The surface this nanobody covers, on a flavin reductase-like domain-containing protein from Bacillota, is assembled from helices, strands and loops, and mixes aromatic and aliphatic side chains with polar and charged ones.

Target sequence: MNFEEINLKELDFNPFKKVDDWALLTAGTRDEFNMMTVTGVMCGKFFLKPMIQVYAHPDRYTYEFLKDSDYFTVSFFDIPHHPALQVCGKVHGNECDKVAESGLHPIPFENTVIFEEAKMIFVCKKVYHTDVEKENFDSQELFKEYYKDMSTFHTIFLGQIEKALVRNDN

Starting nanobody sequence: QLQLVESGGGLVQAGGSLRLSCTASGSIDQGGWFRQGPGKEREFVAYISMSDGTTYYADSVKGRFTISRDNAKNTLYLQMNSLKSEDTAVYYCAALRNTLDGPIMVWGKGTRVTVSS

In silico complex, binder last:
């Protein structure tokens, strides 16, 4: 396995760089898992622990795995893998074999699944979730921008980062 | 609804050049070109990030093709030089727009490029 665990304080990661806005959210175990392409993650400290926040809409197949799993991973890729992430973003998991069509190679890792092609991976324990609710928007402009035509809203999943893995490029 | 319109395809002699254009009906975050030759599957040609201009090319076109953008016009270009018969294909513009639920990929209808020997 071409990954090494690194200290989060030494991580070269800037969530505000636009080049880092393509990632793969994966939930489930080696026997049954699903993944979807996501944009934008939030990370920092919450409850005095290192956390990552992800979003998933209930209509996505990966959502079921996120609800049922104790763990999820967030994997970041270099540009040559964008065609594979397009497959994972546009194809419902129950319509085809995303692993076969994407060409990505899943690797079992503890109670999660990681991908050989990833450059960086957060291994996260799901610790909290909450639904986005209309009445909680203090900005009506933001609500209308993203939800004016929707009747169901995303669920926010909070994961405690237990490990950060970085590819050894040799 | 995001829509893509390609133009610039046609018949060209081997060694010649063509410039493809793709105009989006709204802003896009990433764009690219794919192609499908006779009896072949659709394949990646070139990619560009609209935000920072980062590009990436398939090995078969490196040094011959150049992708570029005009963000003010929501337009992508593919400059194709030193064309070969194996470049004959329908060329599809593709765009990605980021959403809260991941990127949405949109395809154009395609424009035919025929390279005669």
């Amino acid at each position: 396995m071409n990954f090494e665990e690194i200290n989060l304080k030494e991580l070269d990661f800037n969530p505000f760089k636009k080049v880092d806005d393509w990632a793969l959210l994966t939930a489930g175990t080696r026997d049954e898992f699903n993944m979807m392409t996501v944009t934008g993650v939030m990370c920092g400290k919450f409850f005095l622990k290192p956390m990552i926040q992800v979003y998933a809409h209930p209509d996505r197949y990966t959502y079921e795995f996120l609800k049922d799993s104790d763990y999820f991973t967030v994997s970041f890729f270099d540009i040559p893998h964008h065609p594979a992430l397009q497959v994972c973003g546009k194809v419902h998991g129950n319509e085809c074999d995303k692993v076969a069509e994407s060409g990505l190679h899943p690797i079992p890792f503890e109670n999660t699944v990681i991908f050989e092609e990833a450059k960086m991976i957060f291994v996260c324990k799901k610790v909290y979730h909450t639904d986005v609710e209309k009445e909680n928007f203090d900005s009506q402009e933001l609500f209308k921008e993203y939800y004016k035509d929707m009747s169901t809203f995303h669920t926010i999943f909070l994961g405690q980062i237990e490990k950060a893995l970085v590819r050894n490029d040799n | 609804q995001l829509q893509l319109v390609e133009s610039g395809g046609g018949l060209v002699q081997a060694g010649g050049s063509l410039r493809l254009s793709c105009t989006a009906s709204g802003s896009i975050d990433q764009g690219g070109w794919f192609r499908q030759g006779p009896g072949k599957e659709r394949e990646f040609v070139a990619y560009i990030s609209m935000s920072d201009g980062t590009t990436y090319y398939a090995d078969s076109v490196k040094g011959r093709f150049t992708i570029s953008r005009d963000n003010a016009k929501n337009t992508l270009y593919l400059q194709m030089n030193s064309l070969k018969s194996e470049d004959t294909a329908v060329y599809y513009c593709a765009a990605l727009r980021n959403t809260l639920d991941g990127p949405i990929m949109v395809w154009g209808k395609g424009t035919r490029v025929t390279v005669s020997s």

All structures and binding effects described here are computed, and none has been measured. Residues are numbered sequentially along each chain, without an antibody numbering scheme.

In the starting model, the binder's Tyr47 rests on target Ile79 and His82, Tyr56 on Ile79 and Pro80, and Met105 on Gln86. In its CDR3 loop, Asn98 and Pro103 lie against target Thr39, with Pro103 also reaching Thr37, while Leu100 meets target Tyr146 and His154. Binder Thr99 and Asp101 make backbone hydrogen bonds to target Thr39 and Arg60, respectively. Each design is compared with the parent, meaning the best sequence so far.

T54M/P103Q ranks about level with the parent. Binder Thr54 only grazes target Ile79, whereas Pro103 sits on the strand residues Thr37 and Thr39. The variant cannot be placed reliably, so how methionine and glutamine are accommodated is unclear, and neither is kept.

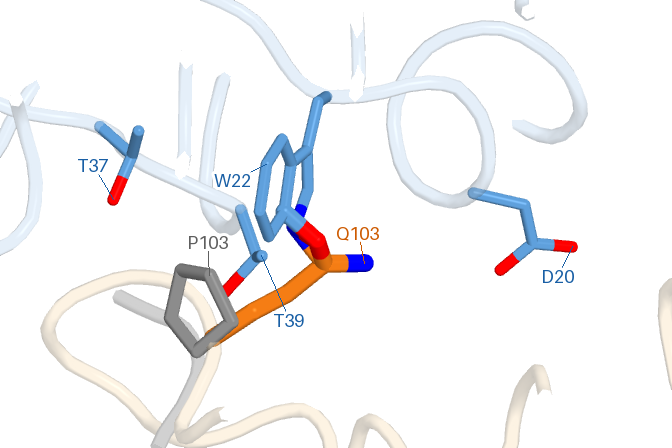
P103Q beside target Trp22, Thr37 and Thr39, with the old side chain in gray, the new one in orange and target residues in blue. Each close-up shows one of several predicted models, with close polar atoms joined by dashes; the text counts only contacts that most of the models share.

D101N is predicted to be tolerated, with no gain to carry forward. Binder Asp101 meets target Arg60 through a backbone hydrogen bond, which might survive the loss of charge, although the new model is too uncertain to confirm that.

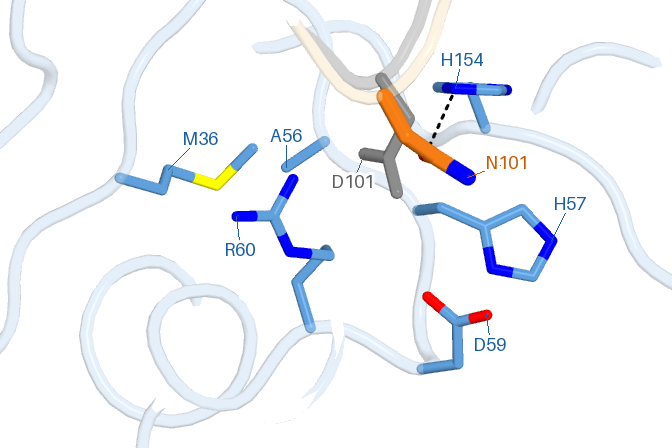
D101N with target His57, Arg60 and His154.

With Y47A/D52G/L100G, computed binding goes down. Binder Asp52 has no consistent partner, but the other substitutions remove the ring lying on target Ile79 and His82 and the leucine lying on Tyr146 and His154. Lost hydrophobic packing is a plausible cause, though there is no dependable pose and no way to apportion blame.

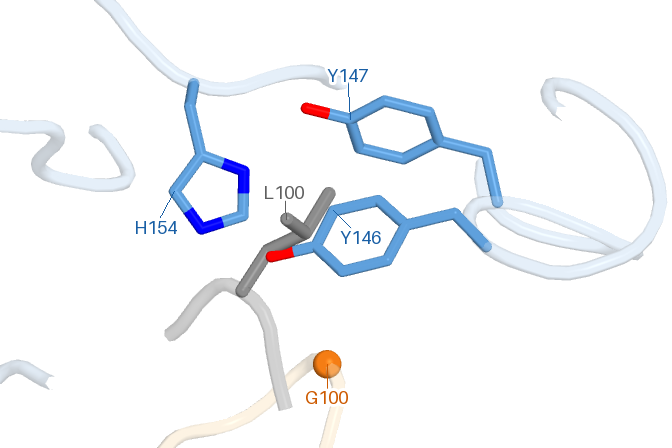
L100G with target Tyr146, Tyr147 and His154.

S51Y/G102L/P103T ranks lower than the parent. Binder Ser51 makes no lasting contact, Gly102 skims target Thr37 through Thr39, and Pro103 rests on the same stretch. Replacing a flexible glycine and a rigid proline together could reshape the loop, but the variant's placement is unresolved.

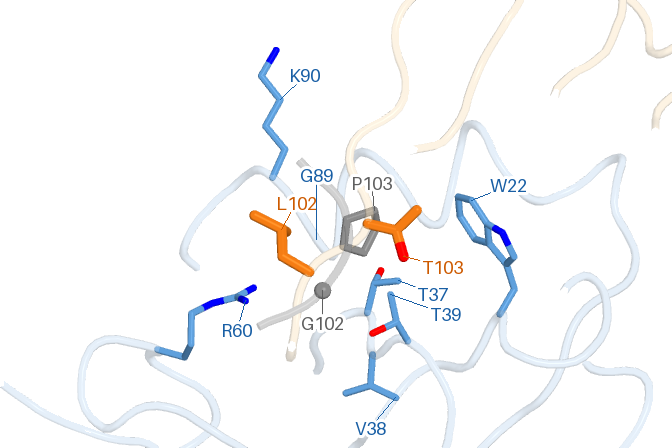
G102L/P103T with target Trp22, Thr37, Val38 and Thr39.

Y47T/D101N is predicted to destabilize the complex. Since D101N alone is neutral, suspicion falls on binder position 47, where threonine may be a poor replacement for a ring covering target Ile79 and His82. No trustworthy geometry is available to check this.

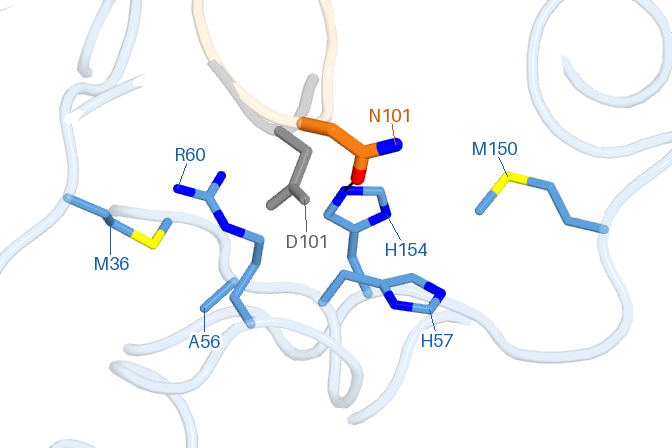
D101N amid target Met36, His57, Arg60 and His154.

Y47K/G102Y leaves computed binding essentially unchanged. Binder Lys47 keeps the contact with target Ile79 and exchanges His82 for a salt bridge to Asp21. Binder Tyr102 reaches target Gly89 and Lys90, and Met105 picks up target Trp22, but Asp101 loses its backbone bond to Arg60. Gains and losses appear to cancel, and the parent stays.

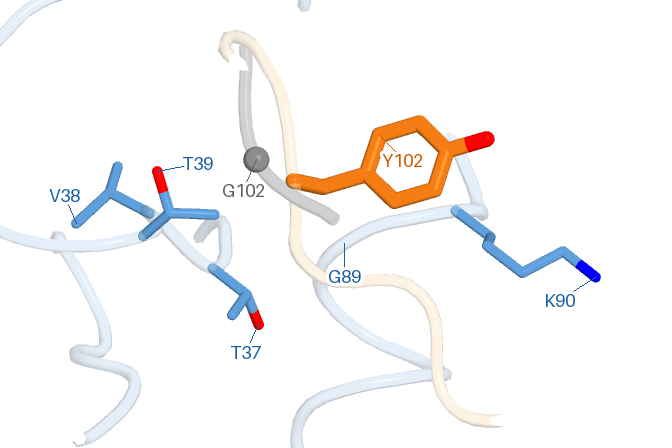
G102Y with target Thr37, Thr39, Gly89 and Lys90.

S51N/T54P/L100I ranks neither higher nor lower. Of these binder positions, only Leu100 is well engaged in the parent, against target Tyr146 and His154. Isoleucine preserves its size and hydrophobicity, which may suffice, though the model does not settle on a pose.

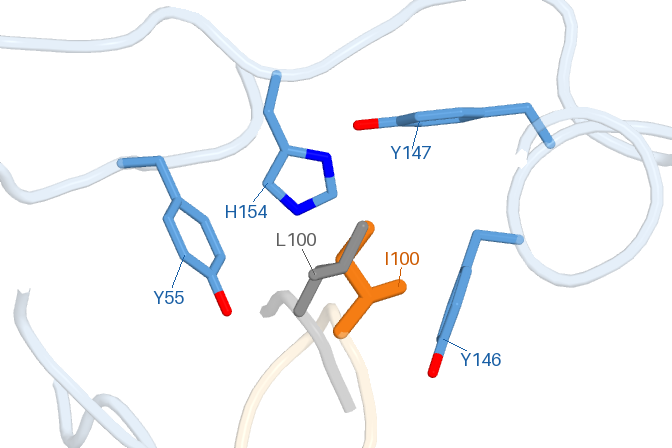
L100I among target Tyr55, Tyr146, Tyr147 and His154.

For Y47N/D101E/G102K, the prediction is again neutral. Binder Asn47 still touches target Ile79, so an aromatic ring is not obligatory there. Glu101 gives up the backbone bond and only brushes target Arg60 and His154, while Lys102 scarcely reaches Arg60 and Gly89. A new contact between binder Phe34 and target Pro83 may compensate. The starting sequence remains the parent.

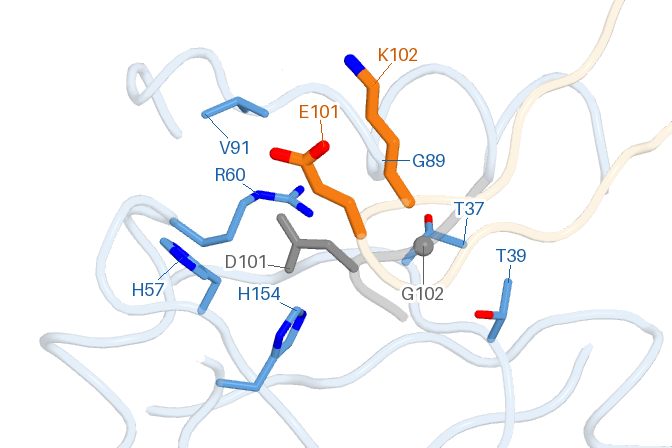
D101E/G102K with target Arg60, Gly89 and His154.

With S51D/Y56I/L96A, the modelled interface improves greatly, and this design becomes the parent. The nanobody shifts on the target. Where binder Leu96 hardly met target Gln86, Ala96 now sits against Trp22. Binder Asp51 comes just within reach of target Lys18, and Ile56 trades the tyrosine's packing on Ile79 and Pro80 for glancing contacts with Val19 and Ile79. Binder Gln30, Phe34 and Tyr47 gain contacts with target Lys18, Pro83 and Val19, respectively. The smaller alanine may permit this reseating, and an acid near a lysine may encourage it, but the design does not separate the effects.

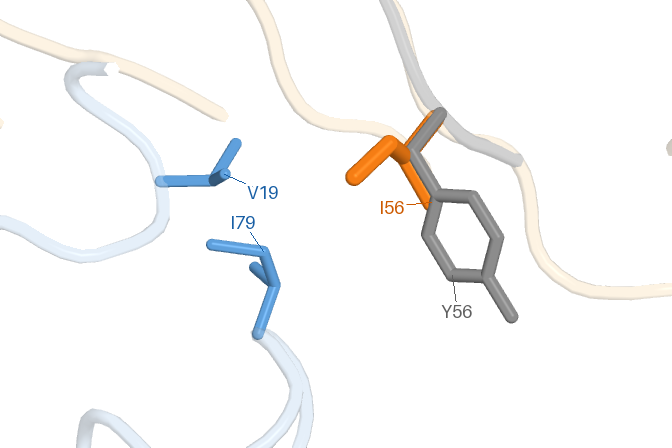
Y56I with target Val19 and Ile79, the old binder superimposed on the new pose.

P103W is predicted to be damaging. Binder Pro103 now fits against target Trp22, Thr37 and Thr39. Tryptophan loses Thr37 but adds packing on target Asp21 and a hydrogen bond to its backbone. Elsewhere, binder Gln30 and Ile56 gain contacts, while Asn98 loses a hydrogen bond to target Trp22 and Ser49 leaves Lys18. The contacts alone do not explain the decline; proline's compact shape and backbone restraint may be what matters.

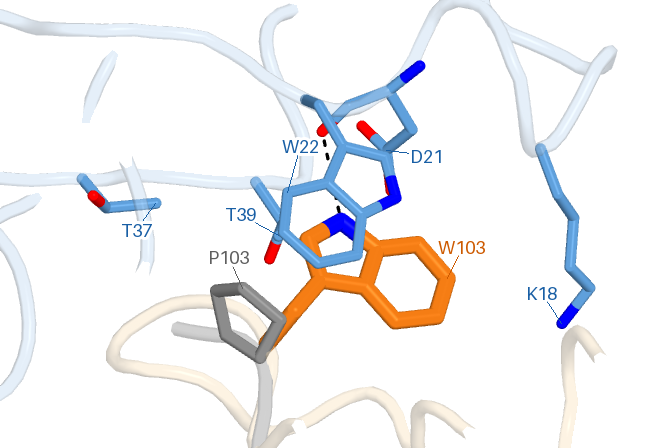
P103W with target Asp21, Trp22, Thr37 and Thr39.

M105L makes little difference to the ranking and is not retained. Like methionine, the binder's leucine lies against target Trp22 and Gln86 and makes a backbone hydrogen bond to Gln86. Only the Pro83 contact disappears, apparently at little cost.

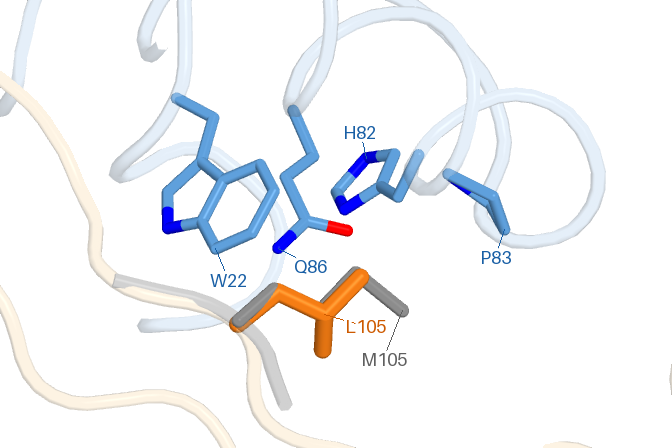
M105L with target Trp22, Pro83 and Gln86.

Y47D/G102H/P103V sends computed binding sharply down. A carboxylate replaces binder Tyr47 where it covers the hydrophobic target residues Val19 and Ile79, and the binder's glycine-proline pair over target Thr37 and Thr39 is lost again. Either change could be costly, and no reliable pose emerges to distinguish them.

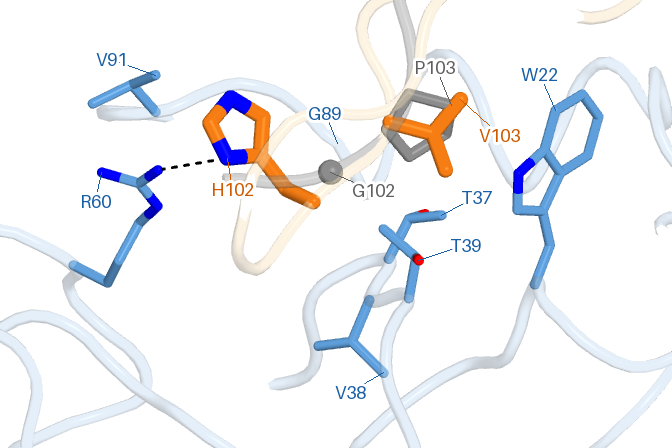
G102H/P103V with target Trp22, Thr37 and Thr39.

I56Y ranks higher and is carried forward. The restored binder tyrosine lies properly against target Ile79, which isoleucine only brushed, probably because the ring reaches farther. This suggests that the earlier gain from S51D/Y56I/L96A comes from S51D, L96A or both.

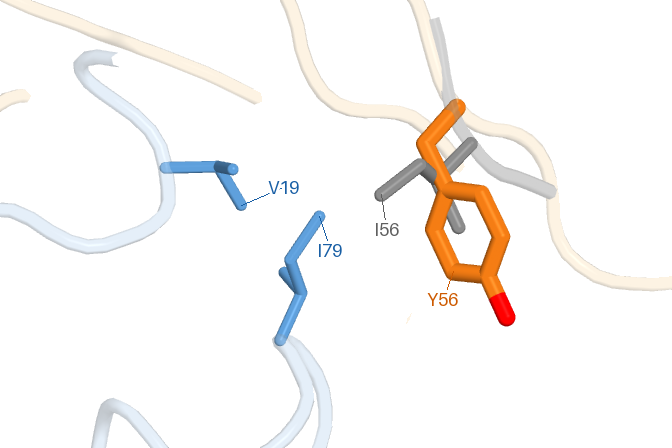
I56Y with target Val19 and Ile79.

S49F/M105S is predicted to be strongly advantageous and gives the new parent. Binder Ser49 touched only target Lys18, whereas Phe49 spans Lys18, Val19 and Ile79, whose aliphatic surfaces suit an aromatic ring. Binder Ser105 stays against target Gln86 but lacks methionine's backbone bond and its contacts with Trp22 and Pro83. Binder Gln30 moves onto target Trp22, and both it and Tyr47 form hydrogen bonds to His82. Meanwhile target Lys18 loses its packing and salt bridge with binder Asp29 and its backbone bond with Gln30. The added hydrophobic coverage is an attractive explanation, but neither substitution is tested alone.

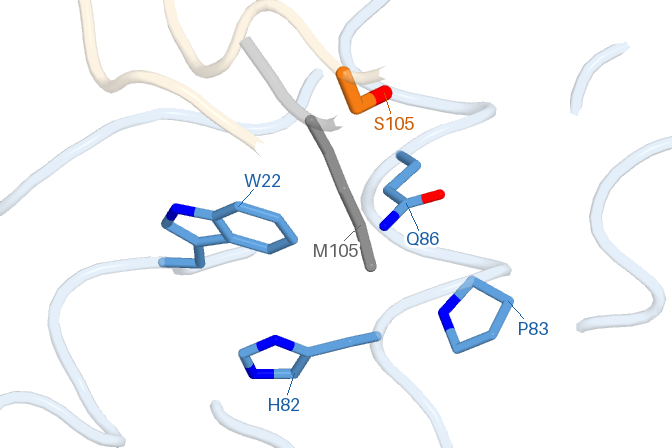
M105S with target Trp22, His82, Pro83 and Gln86.

Under F49W/D51R/S105F, the modelled interface deteriorates severely. Binder Trp49 keeps target Ile79 and hydrogen bonds to the Asp20 backbone, but abandons Lys18 and Val19. The parent's Asp51 forms a salt bridge with target Lys18, whereas Arg51 finds no stable partner, and binder Asp52 ends up near the like-charged target Asp20. Binder Phe105 adds target Trp22 and Pro103 regains Thr39, yet Trp107 loses both its packing and its hydrogen bond with Gln86. Poorer electrostatics and crowding could both contribute.

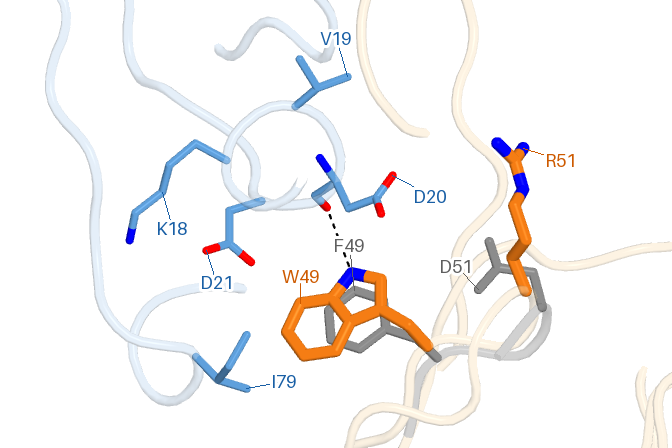
F49W/D51R with target Lys18, Val19, Asp20 and Ile79.

S105E ranks far lower than the parent. The glutamate still contacts target Gln86, but binder Trp107 again loses its hold on that residue. Both phenylalanine and glutamate at 105 coincide with this loss, so serine's value in this pose may lie in leaving room for Trp107. Glutamate's charge may add a penalty of its own.

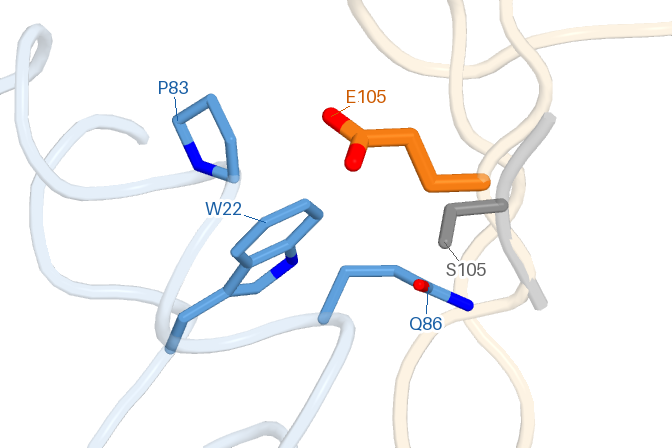
S105E with target Trp22, Pro83 and Gln86.

The best design overall carries S49F/S51D/L96A/M105S, with Tyr56 as in the starting sequence. It ranks far above the start, and its interface is predicted with confidence.

Its sequence: QLQLVESGGGLVQAGGSLRLSCTASGSIDQGGWFRQGPGKEREFVAYIFMDDGTTYYADSVKGRFTISRDNAKNTLYLQMNSLKSEDTAVYYCAAARNTLDGPISVWGKGTRVTVSS

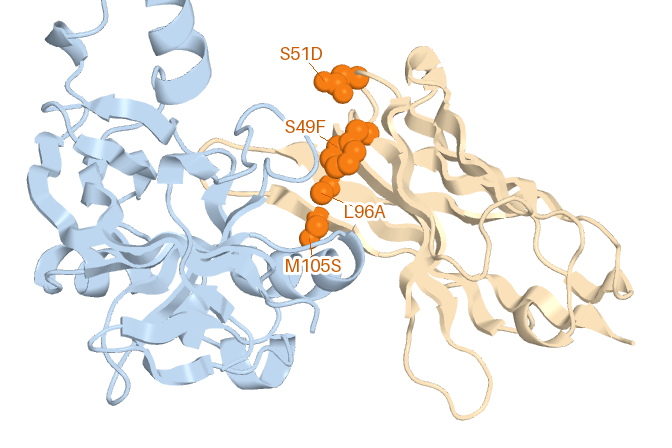
The whole final complex, with the target in pale blue, the binder in pale orange and side chains that differ from the start as orange spheres.

For this target, the predictions favor aromatic coverage of the patch around Val19, Ile79, Pro80 and Pro83, supplied by binder Phe34, Phe44, Tyr47, Phe49 and Tyr56. Beside it, an acid at binder position 51 pairs with target Lys18, and binder Gln30 and Tyr47 hydrogen bond to target His82. Small side chains appear to suit binder positions 96 and 105, with alanine against target Trp22 and serine leaving Gln86 accessible to binder Trp107, although each arrives together with other substitutions. Within CDR3, the favored arrangement keeps Asn98 bonded to target Trp22, the backbone bonds of Thr99 and Asp101 to target Thr39 and Arg60, an aliphatic residue at 100 against target Tyr146, Tyr147 and His154, and proline at 103.

The clearest things to avoid in the binder are tryptophan at 103 and glutamate at 105, each predicted to be damaging alone. Combined substitutions argue more tentatively against alanine, threonine or aspartate at 47, glycine at 100, replacing Gly102 and Pro103 together, and reversing the charge at 51 while enlarging 49 and 105.